Biochemist: The target is Diablo, IAP-binding mitochondrial protein b, from Cyprinus carpio.

Target sequence: MLQFTKPENLSHKDLVRRASSLVTNSANTYLSQTTLALLDSISGYNMAIDRLVSLHKHYVDSINRISSVDEDAIWQLILRRRQEVIDRRKDYKRFESCWMKAIDLSKLATEAAFNAGNSHLLEQAFNNFF

Starting minibinder: KKRRVIEEAKEFVRSFGERTGREDLASPLLSRLSDLAASDDDVDDDELISALIAIALAFLVQGDLDDDELEEIRSNASKLVRIAFSD

The predicted pose of the binder on its target:
Amino acid sequence: MLQFTKPENLSHKDLVRRASSLVTNSANTYLSQTTLALLDSISGYNMAIDRLVSLHKHYVDSINRISSVDEDAIWQLILRRRQEVIDRRKDYKRFESCWMKAIDLSKLATEAAFNAGNSHLLEQAFNNFF
Amino acid sequence: KKRRVIEEAKEFVRSFGERTGREDLASPLLSRLSDLAASDDDVDDDELISALIAIALAFLVQGDLDDDELEEIRSNASKLVRIAFSD
């Protein structure tokens, strides 16, 4: 079951450098994906706001022309759109928290890469951050 | 009178914002209403309607309002629109 591999003369220092590369690559991927998830959640929140704004404008424009039954029906739709805004804001705040943690992880991985002498990973972390 | 509506809107914003602990939402709305009232001539109808909608939306999206508070927002918005734009 053991496979022969051509050994490199790997010190613990070399193994630390390899581990640092894996951590940095994973941290960069996590930052990239949490950034995309955050942007998507902000878009969903903005769409929910737009739907609430549009419905409320319709309500105000219609208020002198509609019965109290129709006014109540539109108000219940407004309350539904309000709940959608609240739910989307909760999602947005959750992904914002994930994103802030991803930034912290990327910073720690960058520091570890610097201490391990991996300058390529420092450049990649910078590009992902900006 | 549209200026009377603006003063009633300001009182609602101040009172509701204080009672719900949302003076952060109330402050820019009060500033907007004061700017609207400071114009030299007739209050612009579209700006007044937009301001009344902004009041309702700002408070409405709070997640911790009870049914009475939601009804206050509804009643304030509908009352003031009717006063401002009825005969």

Structural biologist: Every structure and binding outcome we discuss comes from computation rather than experiment.

Biochemist: Is predicted binding enhanced by the binder's R74W swap?

Structural biologist: No, greatly diminished. On binder helix 4, R74 forms salt bridges with target E71 and D72 and rests against target W75. With tryptophan, the binder cannot be placed reliably, plausibly because a bulky neutral ring cannot pair with those acids. The starting design remains the incumbent, our best so far.

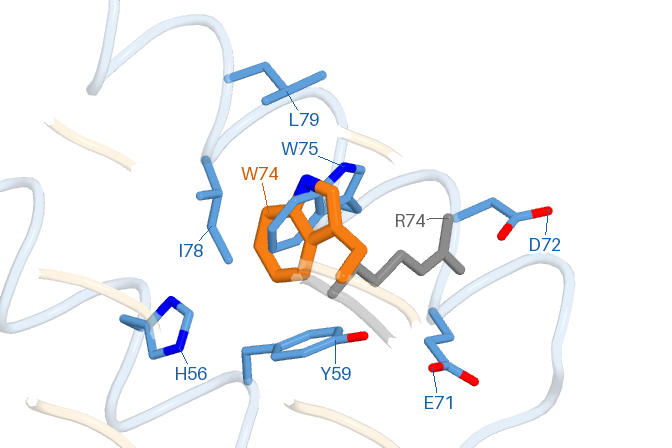
R74W laid onto the earlier pose near target E71, D72 and W75, with the old side chain gray, the new one orange and target residues blue. Throughout, dashed lines are the polar contacts of just the one model drawn; the text follows the consensus of the predictions, so the two can differ.

Biochemist: Is the S78R variant better, worse or the same as the incumbent?

Structural biologist: Better, by prediction. S78 on binder helix 4 lies against target I63. Arginine preserves that contact and adds a salt bridge to target E71, so its reach and charge probably help. Target I63 also gains a contact with binder V81 while losing one with binder R82. S78R carries forward.

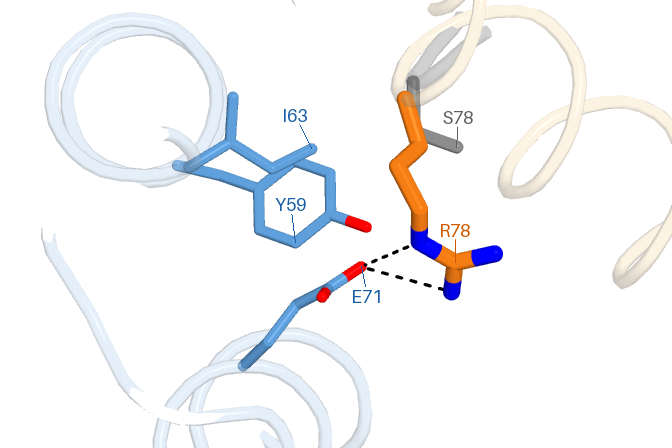
S78R with target Y59, I63 and E71.

Biochemist: Would you keep the S86A variant or drop it?

Structural biologist: Either way; modelled binding hardly shifts. This binder loop position only grazes target N64, as serine or alanine, suggesting the hydroxyl contributes little. The incumbent retains serine.

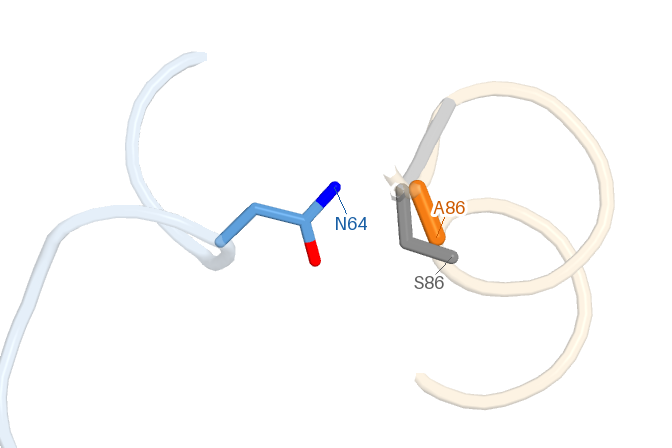
S86A beside target N64.

Biochemist: What is the expected affinity change for I73V with F85Y?

Structural biologist: A predicted decrease, so neither stays. On binder helix 4, I73 has no lasting target contact, while valine brushes target W75. Either ring at 85 just skims target N64. Binder I49 gains contact with target V60, but binder Q62 loses its backbone hydrogen bond to target R82. That loss may matter, though I can't assign it to either swap.

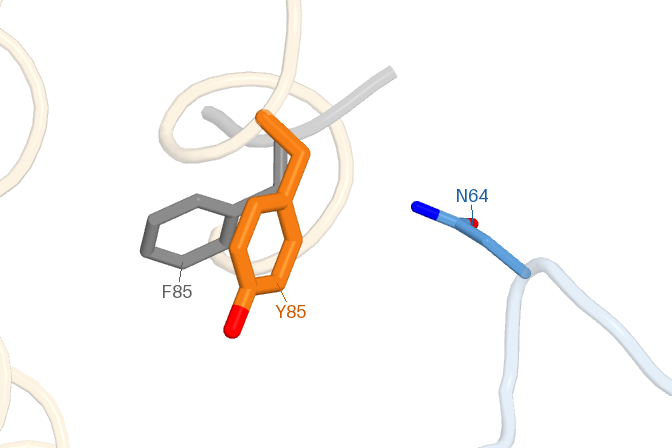
F85Y beside target N64.

Biochemist: Do I73Q and R74Y together make this a weaker binder?

Structural biologist: Yes, far weaker in the prediction, with no dependable binding arrangement. Both are discarded. Binder I73 has no regular partner on the target, whereas binder R74 pairs with target E71 and D72. Losing that charge is the likelier cause, given R74W, but the glutamine could contribute.

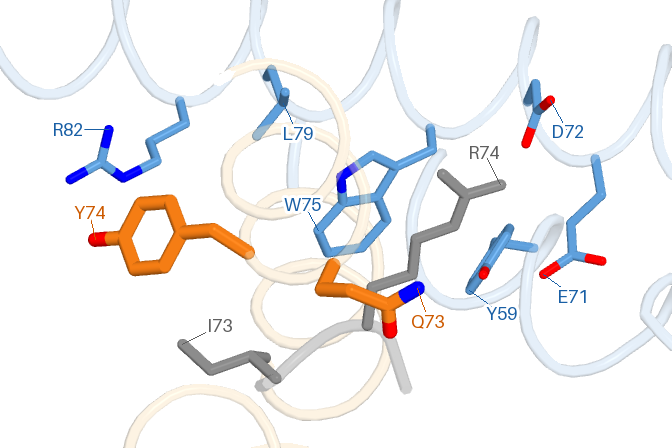
R74Y and I73Q laid onto the earlier pose near target E71, D72 and W75.

Biochemist: What would you expect F85M to do to binding strength, if anything?

Structural biologist: Probably weaken it. Near the end of binder helix 4, a flexible side chain replaces an aromatic ring, yet both make only glancing contact with target N64. The contacts don't explain the decline. The incumbent stands.

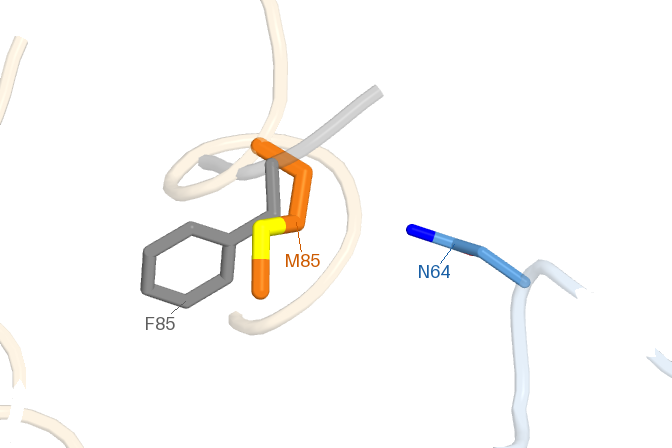
F85M beside target N64.

Biochemist: Is predicted binding enhanced by the E18A variant?

Structural biologist: No, essentially unaltered. Neither glutamate nor alanine at this spot on binder helix 1 consistently reaches the target. Binder L57 picks up a contact with target H56 without evident benefit, and the swap isn't adopted.

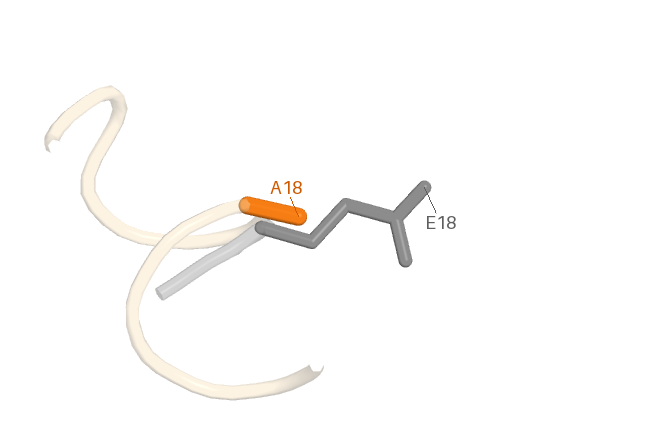
E18A, with no target residue close enough to draw.

Biochemist: Is R74F with R82L better, worse or the same as the incumbent?

Structural biologist: Far worse, as computed, and the binder's placement becomes uncertain. Binder helix 4 loses two positive charges: R74, which pairs with target E71 and D72, and its own R82, which only brushes target N64. I suspect R74F matters more, though this variant doesn't separate them. Both arginines stay.

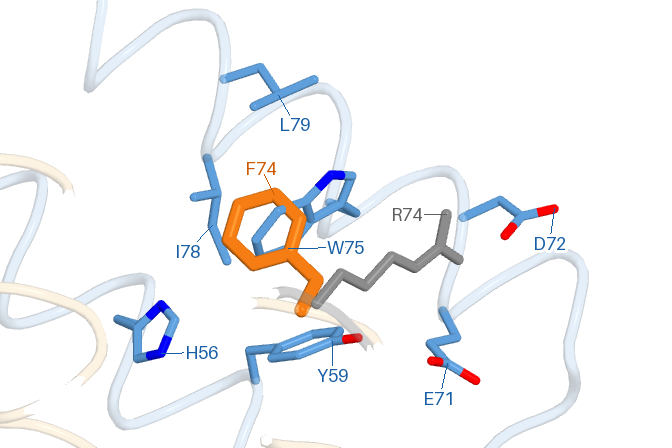
R74F laid onto the earlier pose near target E71, D72 and W75.

Biochemist: Would you keep Q62W or drop it?

Structural biologist: Keep it; predicted binding improves. Q62 on binder helix 3 makes a backbone hydrogen bond to target R82. Tryptophan instead lies against target R89, and a broad aromatic face may suit that flat, positively charged group. Binder G63 takes over the backbone bond to target R82. Binder L57 also gains target H56, while binder V61 loses target V85. The incumbent now carries S78R and Q62W.

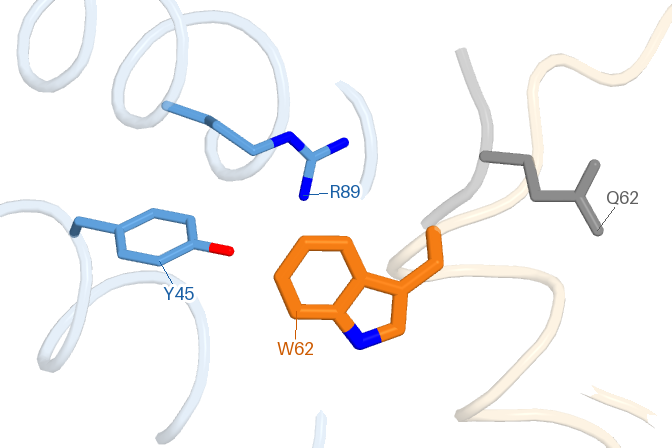
Q62W with target Y45 and R89.

Biochemist: What affinity change is expected from L70F with F85Y?

Structural biologist: A large predicted decrease, with no trustworthy model of the complex. L70 on binder helix 4 nestles against target L79 and R82, where a rigid ring may fit poorly. Binder F85 has only a faint contact with target N64, but F85Y could share the blame. Neither is kept.

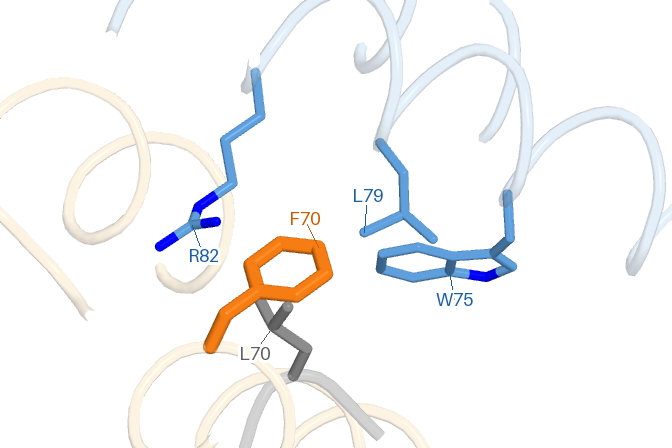
L70F with target W75, L79 and R82.

Biochemist: Does L60K make this a weaker binder?

Structural biologist: Yes, it is predicted to be much weaker. L60 on binder helix 3 sits against target W75 and R82, with a backbone hydrogen bond to the latter. Lysine leaves the binding geometry unresolved. It probably sacrifices a good nonpolar fit while bringing positive charge near that arginine. Leucine stays.

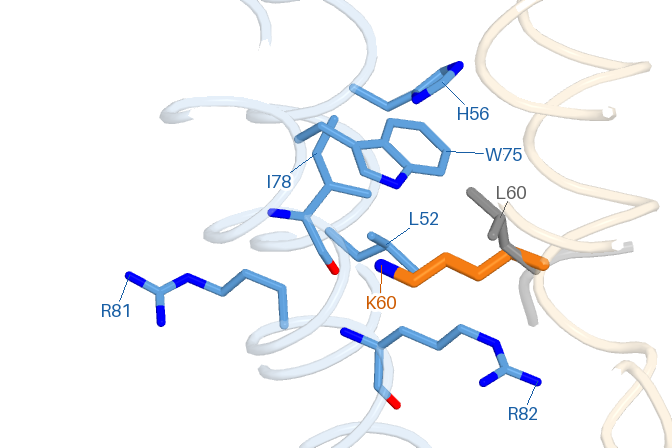
L60K laid onto the earlier pose near target H56, W75 and R82.

Biochemist: What would you expect G63A with L65V to do to binding?

Structural biologist: Probably weaken it, so the incumbent holds. Both sit in the loop between binder helices 3 and 4. Alanine loses glycine's backbone hydrogen bond to target R82, which binder position 65 merely skims before and after. Binder V61 regains target V85, but binder I53 and L57 lose target V60 and H56, respectively. Glycine may allow a backbone shape that alanine resists, although its effect isn't isolated.

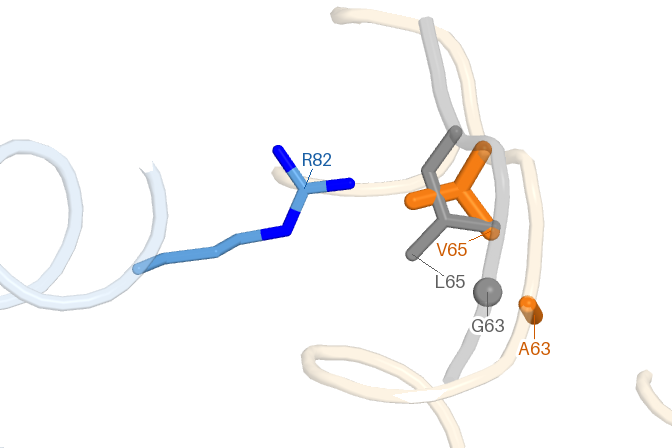
G63A and L65V beside target R82.

Biochemist: Is modelled binding enhanced by L60G with V61Y?

Structural biologist: No, sharply diminished, and the binder shifts position. Glycine gives up leucine's hold on target W75 and R82, only grazing target R82 and I86. Tyrosine loses valine's backbone hydrogen bond to target R89 and just brushes target I49. Binder W62 also leaves target R89, though binder V81 gains target V60. Removing leucine plausibly unseats binder helix 3, but tyrosine's bulk could too. Neither carries forward.

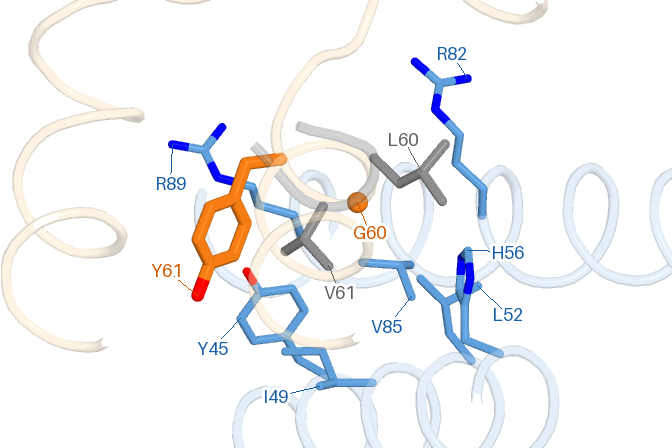
V61Y and L60G with target I49, R82, V85 and R89.

Biochemist: Is the L60Q variant better, worse or the same as the incumbent?

Structural biologist: Far worse in the prediction, so it is set aside. Glutamine retains the packing and backbone bond with target R82 and adds a hydrogen bond to target H56, but loses target W75. Binder V61 gains target V85, binder V81 replaces binder I53 against target V60, and binder G63 loses its bond to target R82. A new polar contact apparently cannot make up for leucine's fit.

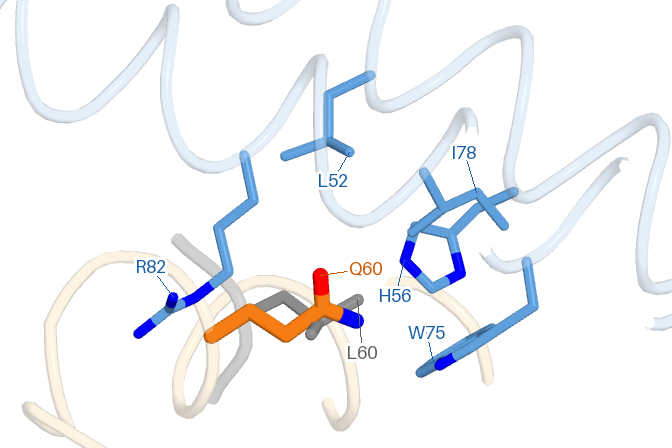
L60Q with target H56, W75 and R82.

Biochemist: Would you keep the L60Y variant or drop it?

Structural biologist: Drop it; predicted binding suffers badly. Tyrosine meets target L52, H56, I78 and R82, hydrogen bonds to that histidine and preserves the backbone bond. Yet contact with target W75 disappears again. The surrounding changes seen with glutamine recur, and binder L57 loses target H56 too. I infer that this site favors leucine's particular shape over a side chain that simply touches more.

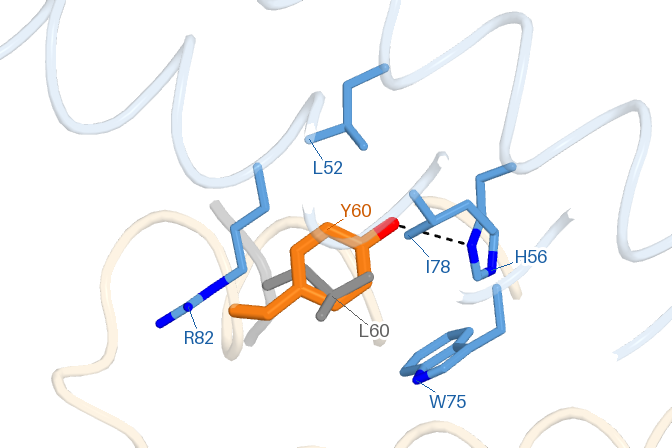
L60Y with target L52, H56, W75, I78 and R82.

Biochemist: What is the expected affinity change for L65T with R74H?

Structural biologist: A steep computed decrease, with no convincing docked arrangement. Binder loop residue L65 scarcely reaches target R82, while binder R74 engages target E71, D72 and W75. Histidine is shorter and mostly neutral, so it probably cannot maintain the salt bridges, though threonine's share is unknown. Both are dropped.

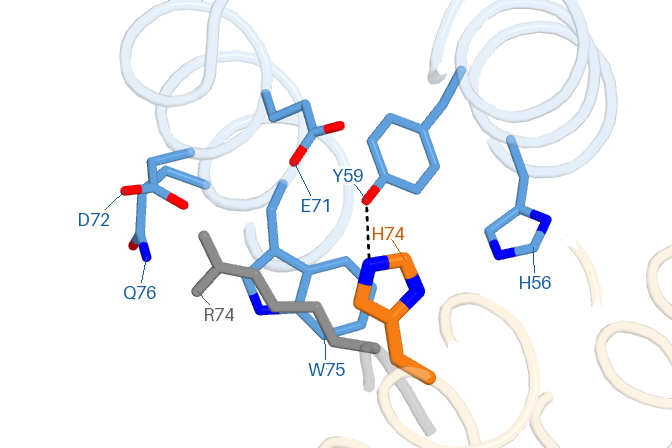
R74H with target Y59, E71, D72 and W75.

Biochemist: Does L70Y make this a weaker binder?

Structural biologist: Yes, much weaker by prediction. Binder L70 fits against target L79 and R82, and with tyrosine no reliable complex emerges. This swap comes alone, which strengthens the suspicion that an aromatic ring is the wrong shape here. The incumbent keeps leucine.

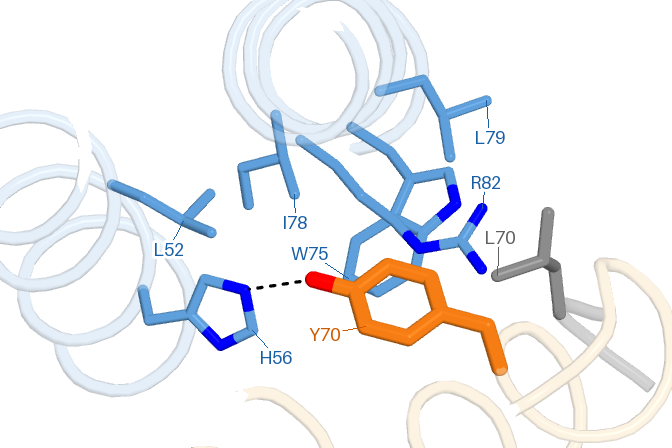
L70Y with target W75, L79 and R82.

Biochemist: What would you expect V61I with F85R to do to binding?

Structural biologist: Probably strengthen it, so both carry forward. On binder helix 3, isoleucine preserves valine's backbone bond to target R89. Where binder F85 only grazes target N64, arginine forms a salt bridge with target D61 and a hydrogen bond to target V60's backbone, despite approaching the like charge of target R65.

Binder R74 trades its salt bridge with target E71 for a hydrogen bond to target Y59. Binder V81 gains target V60, and binder R82 hydrogen bonds to target N64. The new polar contacts could explain the gain, but neither swap appears alone, so the credit belongs to the pair.

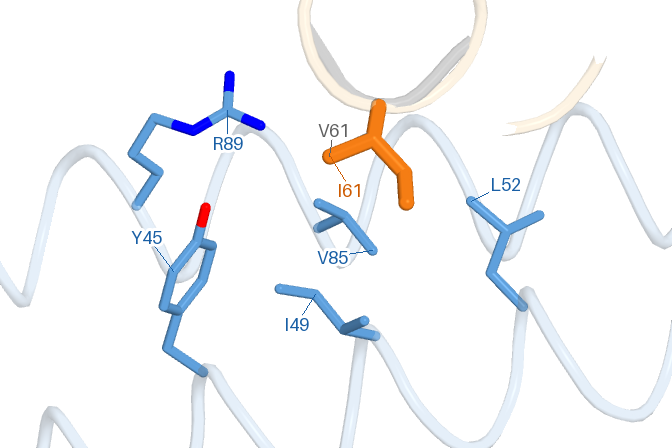
V61I with target Y45, I49, L52, V85 and R89.

Biochemist: Which design is best overall?

Structural biologist: The one carrying V61I, Q62W, S78R and F85R. It is predicted to bind far better than the start, and its interface is modelled with confidence.

Final sequence: KKRRVIEEAKEFVRSFGERTGREDLASPLLSRLSDLAASDDDVDDDELISALIAIALAFLIWGDLDDDELEEIRSNARKLVRIARSD

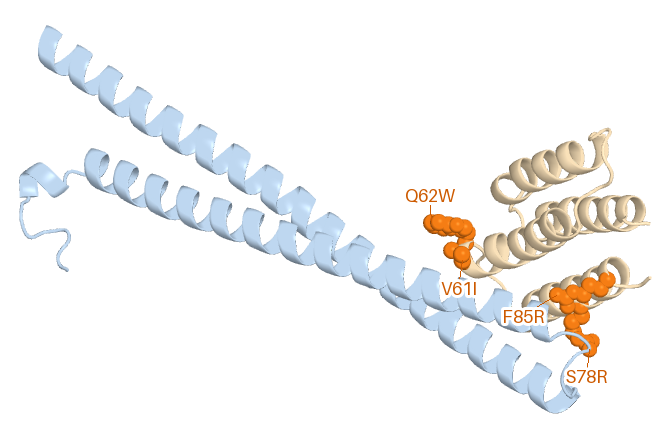
The whole final complex, with the target pale blue, the binder pale orange and side chains that differ from the start as orange spheres.

Biochemist: What does this target want from a binder?

Structural biologist: The predictions favor a closely fitted nonpolar core. On binder helix 3, I53, A56 and L57 cover the target surface around L52, V53, H56 and V60, though no swap probes them. Binder L60 against target W75 and R82, and binder L70 against target L79 and R82, both fare best as leucine. At target R89, the favored arrangement is a tryptophan at binder position 62 beside a backbone bond from 61, with binder G63 bonding to target R82.

Along binder helix 4, they favor arginines that reach the target's acids: R74 to D72, R78 to E71 and, in the variant that also carries I61, R85 to D61. Binder V81 and R82 add contacts around target I63 and N64, while alanine at binder 18 or 86 offers little.

They disfavor aromatics or histidine at binder 74, rings at 70, and lysine, glutamine or tyrosine at 60. Glycine at 60 and alanine at 63 look risky too, though each appears only in a paired swap. Above all, they favor adding contacts at the edges while preserving binder L60, L70 and R74.